Binder variants against TATA-box-binding protein

The target is TATA-box-binding protein from Methanocaldococcus jannaschii: MKIMEPEIKIVNVVVSTKIGDNIDLEEVAMILENAEYEPEQFPGLVCRLSVPKVALLIFRSGKVNCTGAKSKEEAEIAIKKIIKELKDAGIDVIENPEIKIQNMVATADLGIEPNLDDIALMVEGTEYEPEQFPGLVYRLDDPKVVVLIFGSGKVVITGLKSEEDAKRALKKILDTIKEVQEL

The starting binder is a 94-residue miniprotein: SEEEVKEKKEGIKKIILVQAESFIEDIYPAVMEVAGTPEAVRGVFKIILSAFIDTIMKQIYDDYSPLDQKILSKIKDELMKDAKEILEEIIKRN

The two are predicted to dock like this:
């Protein structure tokens, strides 16, 4: 069965951004709903949103970490919501901060059944111990990611910084399988 | 002080563990669809959860103060152990 192009599904994104400097977290805690700030235990403020469903960590430096988003766009919506609330309350914030992907997890289906034993034998950077784990672990250097490849042709990719890198990683994996199975 | 450092470490661990639980819950269906069995799911999460925790710890480390790498290493081992227990509870529910 010949593959066309693998379908990529982004399933989790962690982003960071910077919304200001010297943010008064006690004041933020009074403004944002579902915020928790206990500086004796954790130096940042935790804020949970339900739409989109994410958790935000906000630090005095103005750094914000957003977890639980399913896309960069979803994380952007969440960050814009808290920016608007803080701005409306008079806190000095950066209105359009640069948002950086810190980690992304994707799944895909290669559309073929790879020979994991042959890949493990012939390809550097792989680890395959089927008695302990049925997937092959492939650590790529460029892009720098970890790909988990199953005999079904399904994969999990972690450590991604962009959707473009997911496409690049999958292309390299398919090229590698072609070489192994044609040799 | 020693007491302030200890409280900060416990608070950081608490926050990371809550984030890890949410991460596991959110992506579990997609991971199960790929992995096919609970045993395979455990193996997938061993890797992707480790990467997730490293990501969050790096964000905390870069922003507030450097934690000693020995302290960070100890925190991660404890977190991975606790997060595996959370994964087992999620597997049991599904």
């Amino acid at each position: 069965m010949k593959i066309m192009e693998p379908e990529i599904k982004i399933v989790n994104v962690v982003v960071s951004t910077k919304i200001g400097d010297n943010i008064d977290l006690e004041e933020v805690a009074m403004i944002l709903e579902n915020a928790e700030y206990e500086p004796e235990q954790f130096p940042g403020l935790v804020c949970r949103l339900s739409v989109p469903k994410v958790a935000l960590l906000i630090f005095r430096s103005g750094k914000v970490n957003c977890t639980g988003a399913k896309s960069k766009e979803e994380a952007e919506i969440a960050i814009k919501k808290i920016i608007k609330e803080l701005k409306d309350a008079g806190i000095d914030v950066i209105e359009n901060p640069e948002i950086k992907i810190q980690n992304m997890v994707a799944t895909a289906d290669l559309g073929i059944e790879p020979n994991l034993d042959d890949i493990a034998l012939m390809v550097e950077g792989t680890e395959y111990e089927p008695e302990q784990f049925p997937g092959l672990v492939y650590r790529l250097d460029d892009p720098k990611v970890v790909v988990l490849i199953f005999g079904s042709g399904k994969v999990v990719i972690t450590g991604l910084k962009s959707e473009e890198d997911a496409k690049r990683a999958l292309k390299k994996i398919l090229d590698t399988i072609k070489e192994v199975q044609e040799l | 002080s020693e007491e302030e450092v200890k409280e900060k470490k416990e608070g950081i661990k608490k926050i990371i563990l809550v984030q890890a639980e949410s991460f596991i819950e959110d992506i579990y269906p997609a991971v199960m669809e790929v992995a096919g069995t609970p045993e395979a799911v455990r193996g997938v999460f061993k890797i992707i959860l480790s990467a997730f925790i490293d990501t969050i710890m790096k964000q905390i480390y870069d922003d507030y103060s450097p934690l000693d790498q020995k302290i960070l290493s100890k925190i991660k081992d404890e977190l991975m152990k606790d997060a595996k227990e959370i994964l087992e509870e999620i597997i049991k529910r599904n």

Every structure here is a computed model, and every verdict on binding is a prediction drawn from it rather than a measurement.

1. The first step makes three replacements in the binder: I15->A, Q59->L and D63->E. I15 rests on target F42 and V46, Q59 hydrogen-bonds to target K63 and Q102, and D63 meets target F59 and S61. Predicted binding is unchanged, so the start remains the incumbent, the best design so far. E63 adds a salt bridge to target K63, but L59 gives up the hydrogen bonds and A15 loses target V46. Gains and losses may cancel.

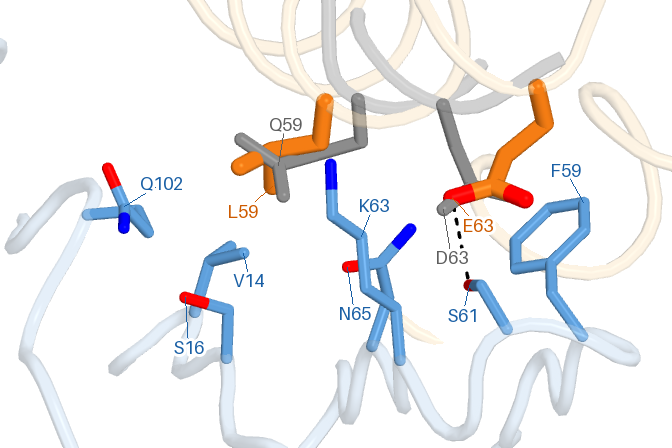
Q59->L and D63->E near target F59, S61, K63 and Q102, with old side chains gray, new ones orange and target residues blue. Throughout, dashed lines are the polar contacts of just the one model drawn; the description keeps to bonds found in a majority of the models.

2. Next come V34->I, T55->V and D63->E. V34 sits among target T107, F150 and K154 through V156, T55 against target V14, Q102 and N103, and D63 beside target F59 and S61. The predicted effect is neutral, and the incumbent stays. I34 and V55 keep most of their neighbors, and E63 retains the hydrogen bond to target S61, as one might expect of conservative replacements.

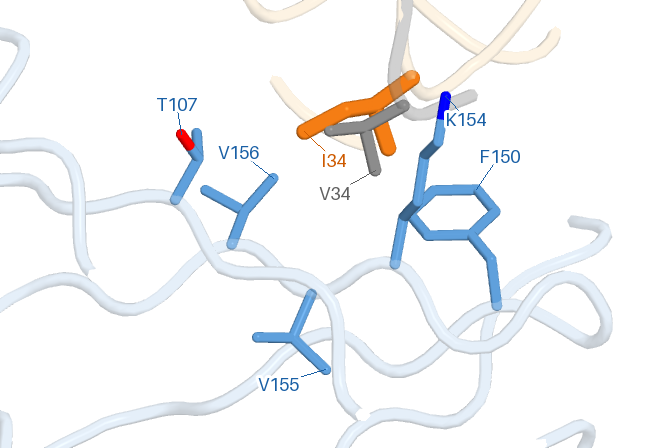
V34->I among target T107, F150, K154, V155 and V156.

3. This step combines F52->N, T55->Q and D63->W. F52 covers target V14 and T67, T55 also touches target V14, and D63 hydrogen-bonds to target S61. Predicted binding is greatly reduced. N52 finds a hydrogen bond to target T158 but leaves the ring's patch, Q55 makes only glancing contact, and W63 loses the serine bond. Lost hydrophobic packing is a plausible cause, though the replacements cannot be separated.

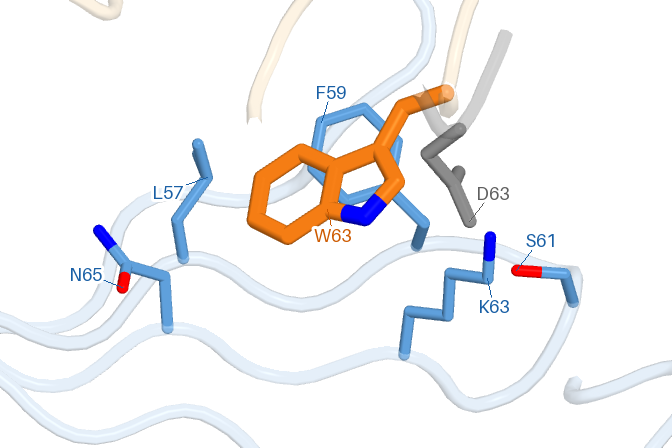
D63->W beside target F59, S61, K63 and N65.

4. I15->A is paired with I48->L. The first isoleucine lies against target F42 and V46, the second against target T158. The predicted effect is slightly negative. A15 keeps only target F42, while L48 reaches target V156 as binder V44 loses it. The leucine may simply redistribute packing without adding much.

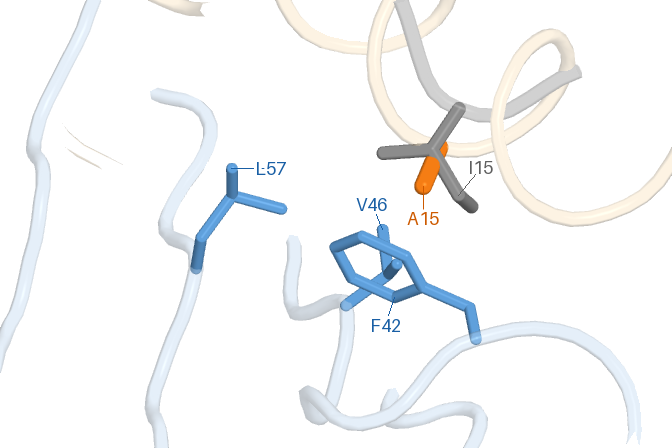
I15->A facing target F42, V46 and L57.

5. Here I15->A comes with Q19->M and V34->A. I15 touches target F42 and V46, Q19 hydrogen-bonds to target T67, and V34 occupies the patch around target F150 and V156. The set is predicted to destabilize the complex. M19 spreads over target A55 to L57 and N65 to T67 without the hydrogen bond, A15 again loses target V46, and A34 retains only target K154. The methionine's packing apparently cannot repay these losses.

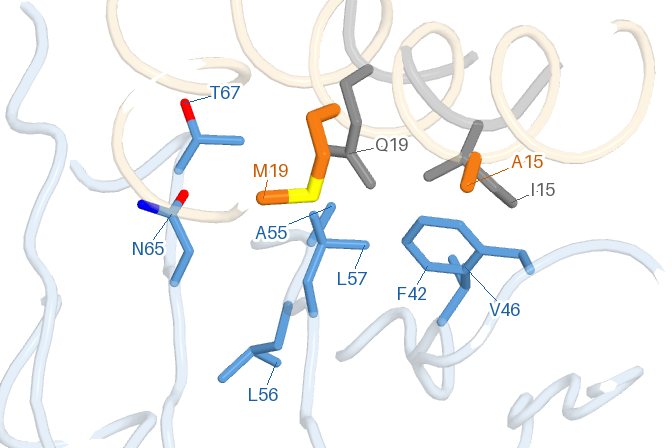
Q19->M and I15->A near target F42, V46, L57, N65 and T67.

6. G11->Y and G43->Q add side chains where the binder only grazes target Q41 and F133, respectively. Predicted binding is reduced. Yet Y11 hydrogen-bonds to target E36 and lies along target E38, Q41 and F42, while Q43 settles against target F133. These added contacts do not explain the result.

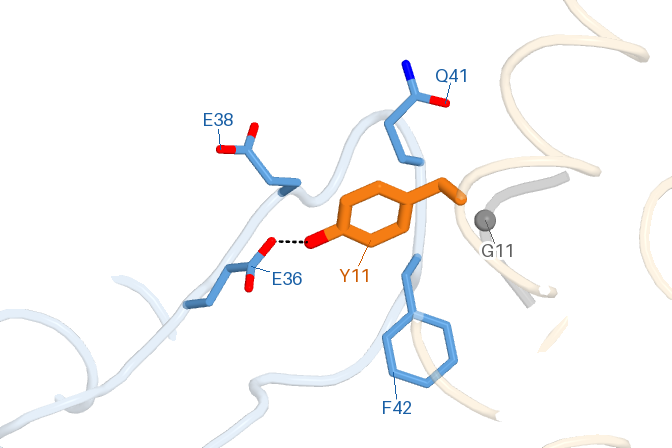
G11->Y beside target E36, E38, Q41 and F42.

7. The replacements are E7->Y, I12->Y and F23->H. E7 sits near the like-charged target E40, I12 touches target F42, and F23 spans target N12 and V105. The predicted effect is negative. Y7 has no lasting partner, Y12 adds target P43, and H23 hydrogen-bonds to target N12 but loses target V105. A smaller, more polar ring at 23 may cost more than relieving the repulsion gains.

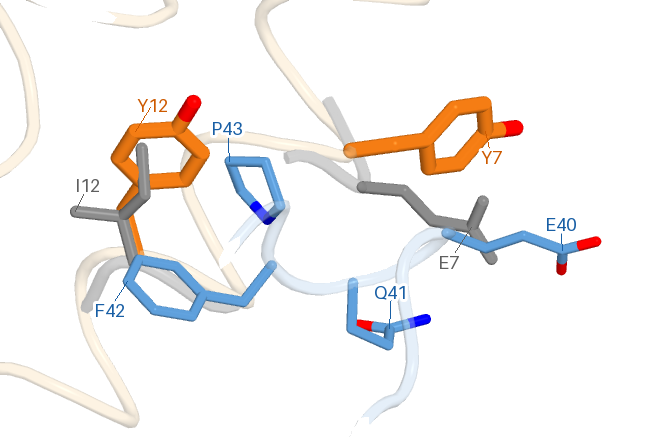
I12->Y and E7->Y along target E40, Q41, F42 and P43.

8. A30->N, T55->N and D63->Y follow. A30 faces target V11, T55 leans on target V14, Q102 and N103, and D63 meets target F59 and S61. Together they are predicted to destabilize the complex severely. N30 hydrogen-bonds to target K9, N55 to the backbone of target Q102, and Y63 to target S61. Packing thins at binder positions 34, 44, 47 and 55, however, suggesting that the new polar bonds are a poor exchange for close nonpolar fit.

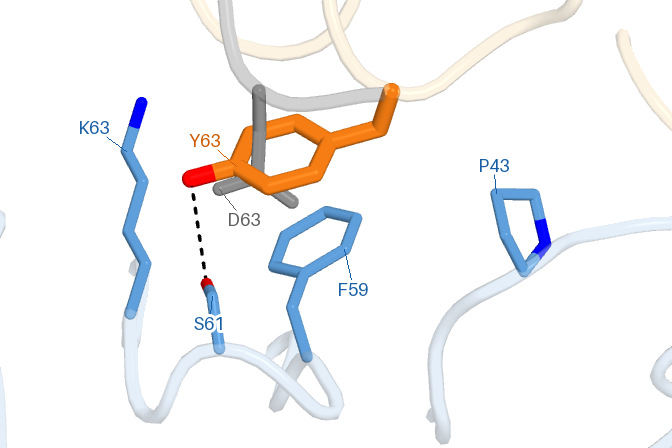
D63->Y near target P43, F59, S61 and K63.

9. This step brings S22->T, I27->T and D63->E. S22 has no regular partner, I27 touches target V11 and N12, and D63 meets target F59 and S61. Predicted binding is improved, and all three pass into a new incumbent. T22 reaches target A55 and T67, while T27 and E63 keep the old contacts. Nearby, binder Q19, E25 and D26 gain polar links to target N65, K53 and N12, respectively. The extra methyl at 22 may help seat the first helix, though its share is not isolated.

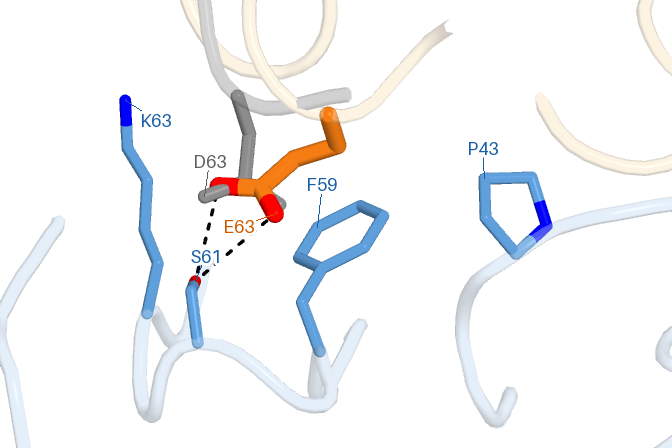
D63->E near target P43, F59, S61 and K63.

10. On that background come E7->I, D26->A and Y64->L. E7 now has no persistent contact, D26 engages target N12 and G68 and forms a salt bridge with target K70, and Y64 lies on target F42 and P43. The predicted effect is positive, and this variant becomes the incumbent. I7 picks up target Q41, A26 keeps only target G68, and L64 holds the tyrosine's partners. The salt bridge is evidently dispensable here, perhaps because it scarcely repays stripping water from the aspartate, but any of the three replacements could supply the gain.

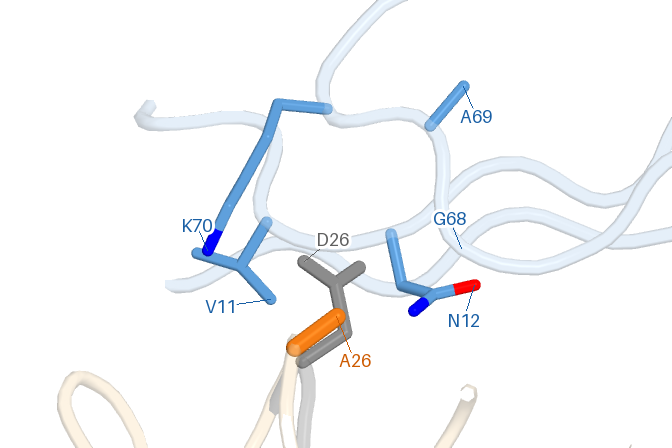
D26->A beside target N12, G68 and K70.

11. I48->L returns, now with D68->Q. I48 contacts target T158, and D68, on the third helix, just brushes target P43. Predicted binding is unchanged, and neither is kept. L48 extends to target V105 and V156, while Q68 only skims the target loop from Q41 to P43. The leucine's wider reach brings no evident benefit.

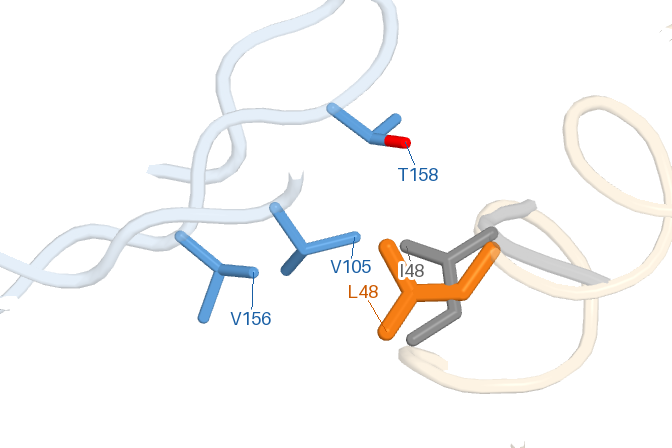
I48->L against target V105, V156 and T158.

12. The next set is K8->H, A40->W and Q59->E. K8 lightly touches target E40 and Q41, A40 rests on target P134, and Q59 hydrogen-bonds to target K63 and Q102. This combination is predicted to destabilize the complex. H8 bonds to the backbone of target E40, W40 adds target F150, and E59 pairs with target K63 and bonds to target S16. Binder T22, V34 and I47 each lose some packing, so the bulky tryptophan may be disturbing the fit.

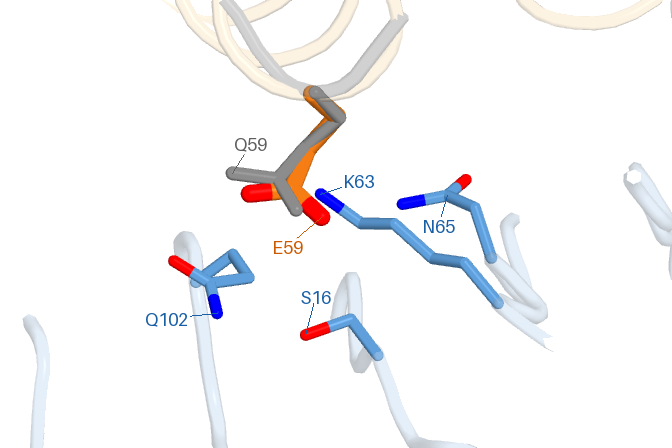
Q59->E among target S16, K63, N65 and Q102.

13. E25->W, A30->L and V34->H all enlarge side chains on the first helix. E25 forms a salt bridge with target K53, A30 faces target V11, and V34 nestles among target T107, F150, K154 and V156. Predicted binding is reduced. W25 forfeits the salt bridge, L30 finds no new partner, and H34 trades target F150 and V156 for a hydrogen bond to the backbone of target A108. As with alanine in step 5, leaving that hydrophobic patch probably contributes.

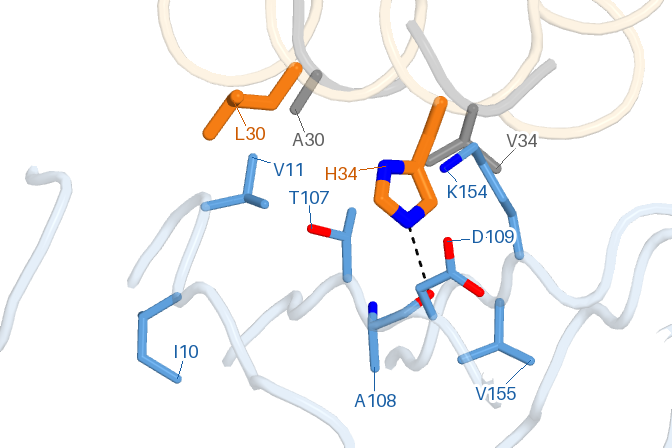
V34->H and A30->L near target V11, T107, A108 and K154.

14. I7->R, Q19->E and Q59->E introduce charges. I7 touches target Q41, Q19 meets target L57 and T67, and Q59 bonds to target K63 and Q102. The predicted effect is neutral, leaving the incumbent in place. R7 keeps its neighbor, E19 hydrogen-bonds to target N65 and T67, and E59 again links to target S16 and K63. The cost of partly burying charges may offset the added bonds.

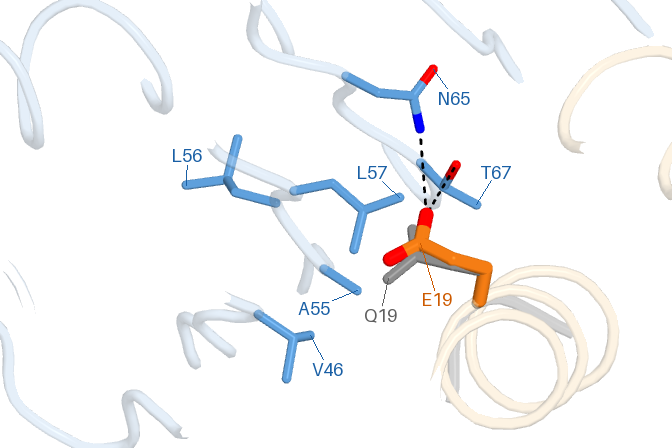
Q19->E beside target A55, L57, N65 and T67.

15. This step joins I15->A with D68->Q. I15 now contacts target F42, V46 and L57, and D68 grazes target P43. The pair is predicted to stabilize the complex slightly, and both enter the incumbent. A15 retains only target F42 and Q68 stays marginal, so the contacts offer no clear explanation. Each has appeared earlier without a gain, suggesting a small effect that depends on context.

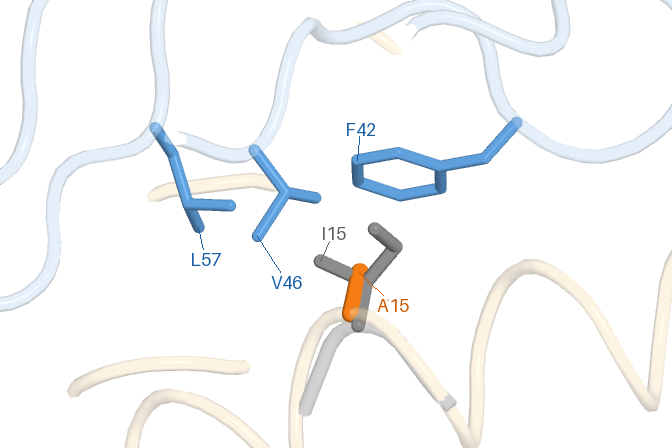
I15->A with target F42, V46 and L57.

16. I7->R is combined with K8->Q and Q59->D. I7 lies against target Q41, K8 now bonds to the backbone of target E40, and Q59 bonds to target S16, K63 and Q102. Predicted binding is unchanged, and the incumbent stands. R7 keeps its contact, Q8 loses the backbone bond, and the shorter D59 exchanges target S16 and Q102 for a salt bridge to target K63 and a hydrogen bond to target N65. One polar network seems to substitute for another.

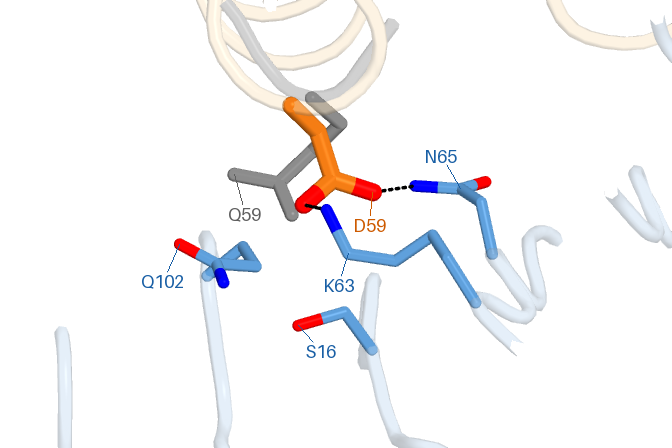
Q59->D among target S16, K63, N65 and Q102.

The best design is the incumbent from step 15, with predicted binding greatly improved over the start. It carries E7->I, I15->A, S22->T, D26->A, I27->T, D63->E, Y64->L and D68->Q.

Its sequence is: SEEEVKIKKEGIKKAILVQAETFIEATYPAVMEVAGTPEAVRGVFKIILSAFIDTIMKQIYDELSPLQQKILSKIKDELMKDAKEILEEIIKRN

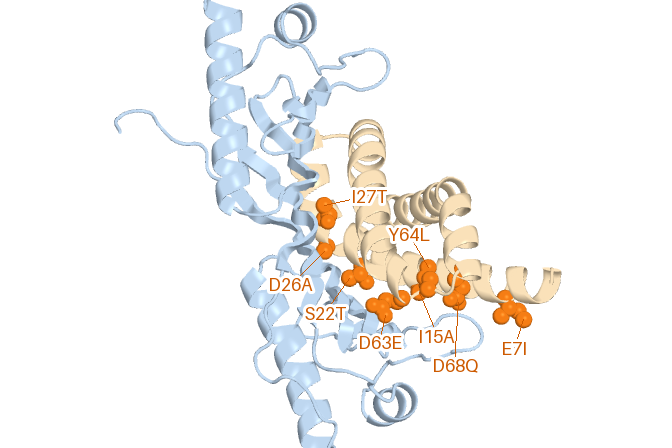
The final complex, with the target pale blue, the binder pale orange and side chains that differ from the start as orange spheres.

The predictions favor a binder that lays two helices across the target's strands with closely fitted nonpolar side chains. Binder F23 covers target N12 and V105, and binder F52 covers target V14 and T67. Binder V34, V44, I47 and I48 line the surface around target L148, F150, V156 and T158, with valine or isoleucine suiting position 34. At the other end, binder I12, A15, I60 and L64 gather around target F42.

Along the first helix, the favored combination is compact: threonine at 22 and 27, and alanine at 26 and 30. Polar groups fit where they have partners, with binder Q19 at target T67, binder Q59 at target S16, K63 and Q102, and binder E63 at target S61, although position 59 tolerates several chemistries. Binder K14, E21 and E25 complement the charges of target E36, R48 and K53.

The predictions disfavor sets that put polar residues in place of the binder's F23 or F52, take position 34 off its hydrophobic patch, or add bulk at small positions such as 11, 30, 40 and 43. The largest predicted losses come from sets with both an amide at 55 and an aromatic at 63. Because the replacements always come in groups, these preferences apply most firmly to combinations, and across them an extra hydrogen bond seldom appears to make up for lost packing.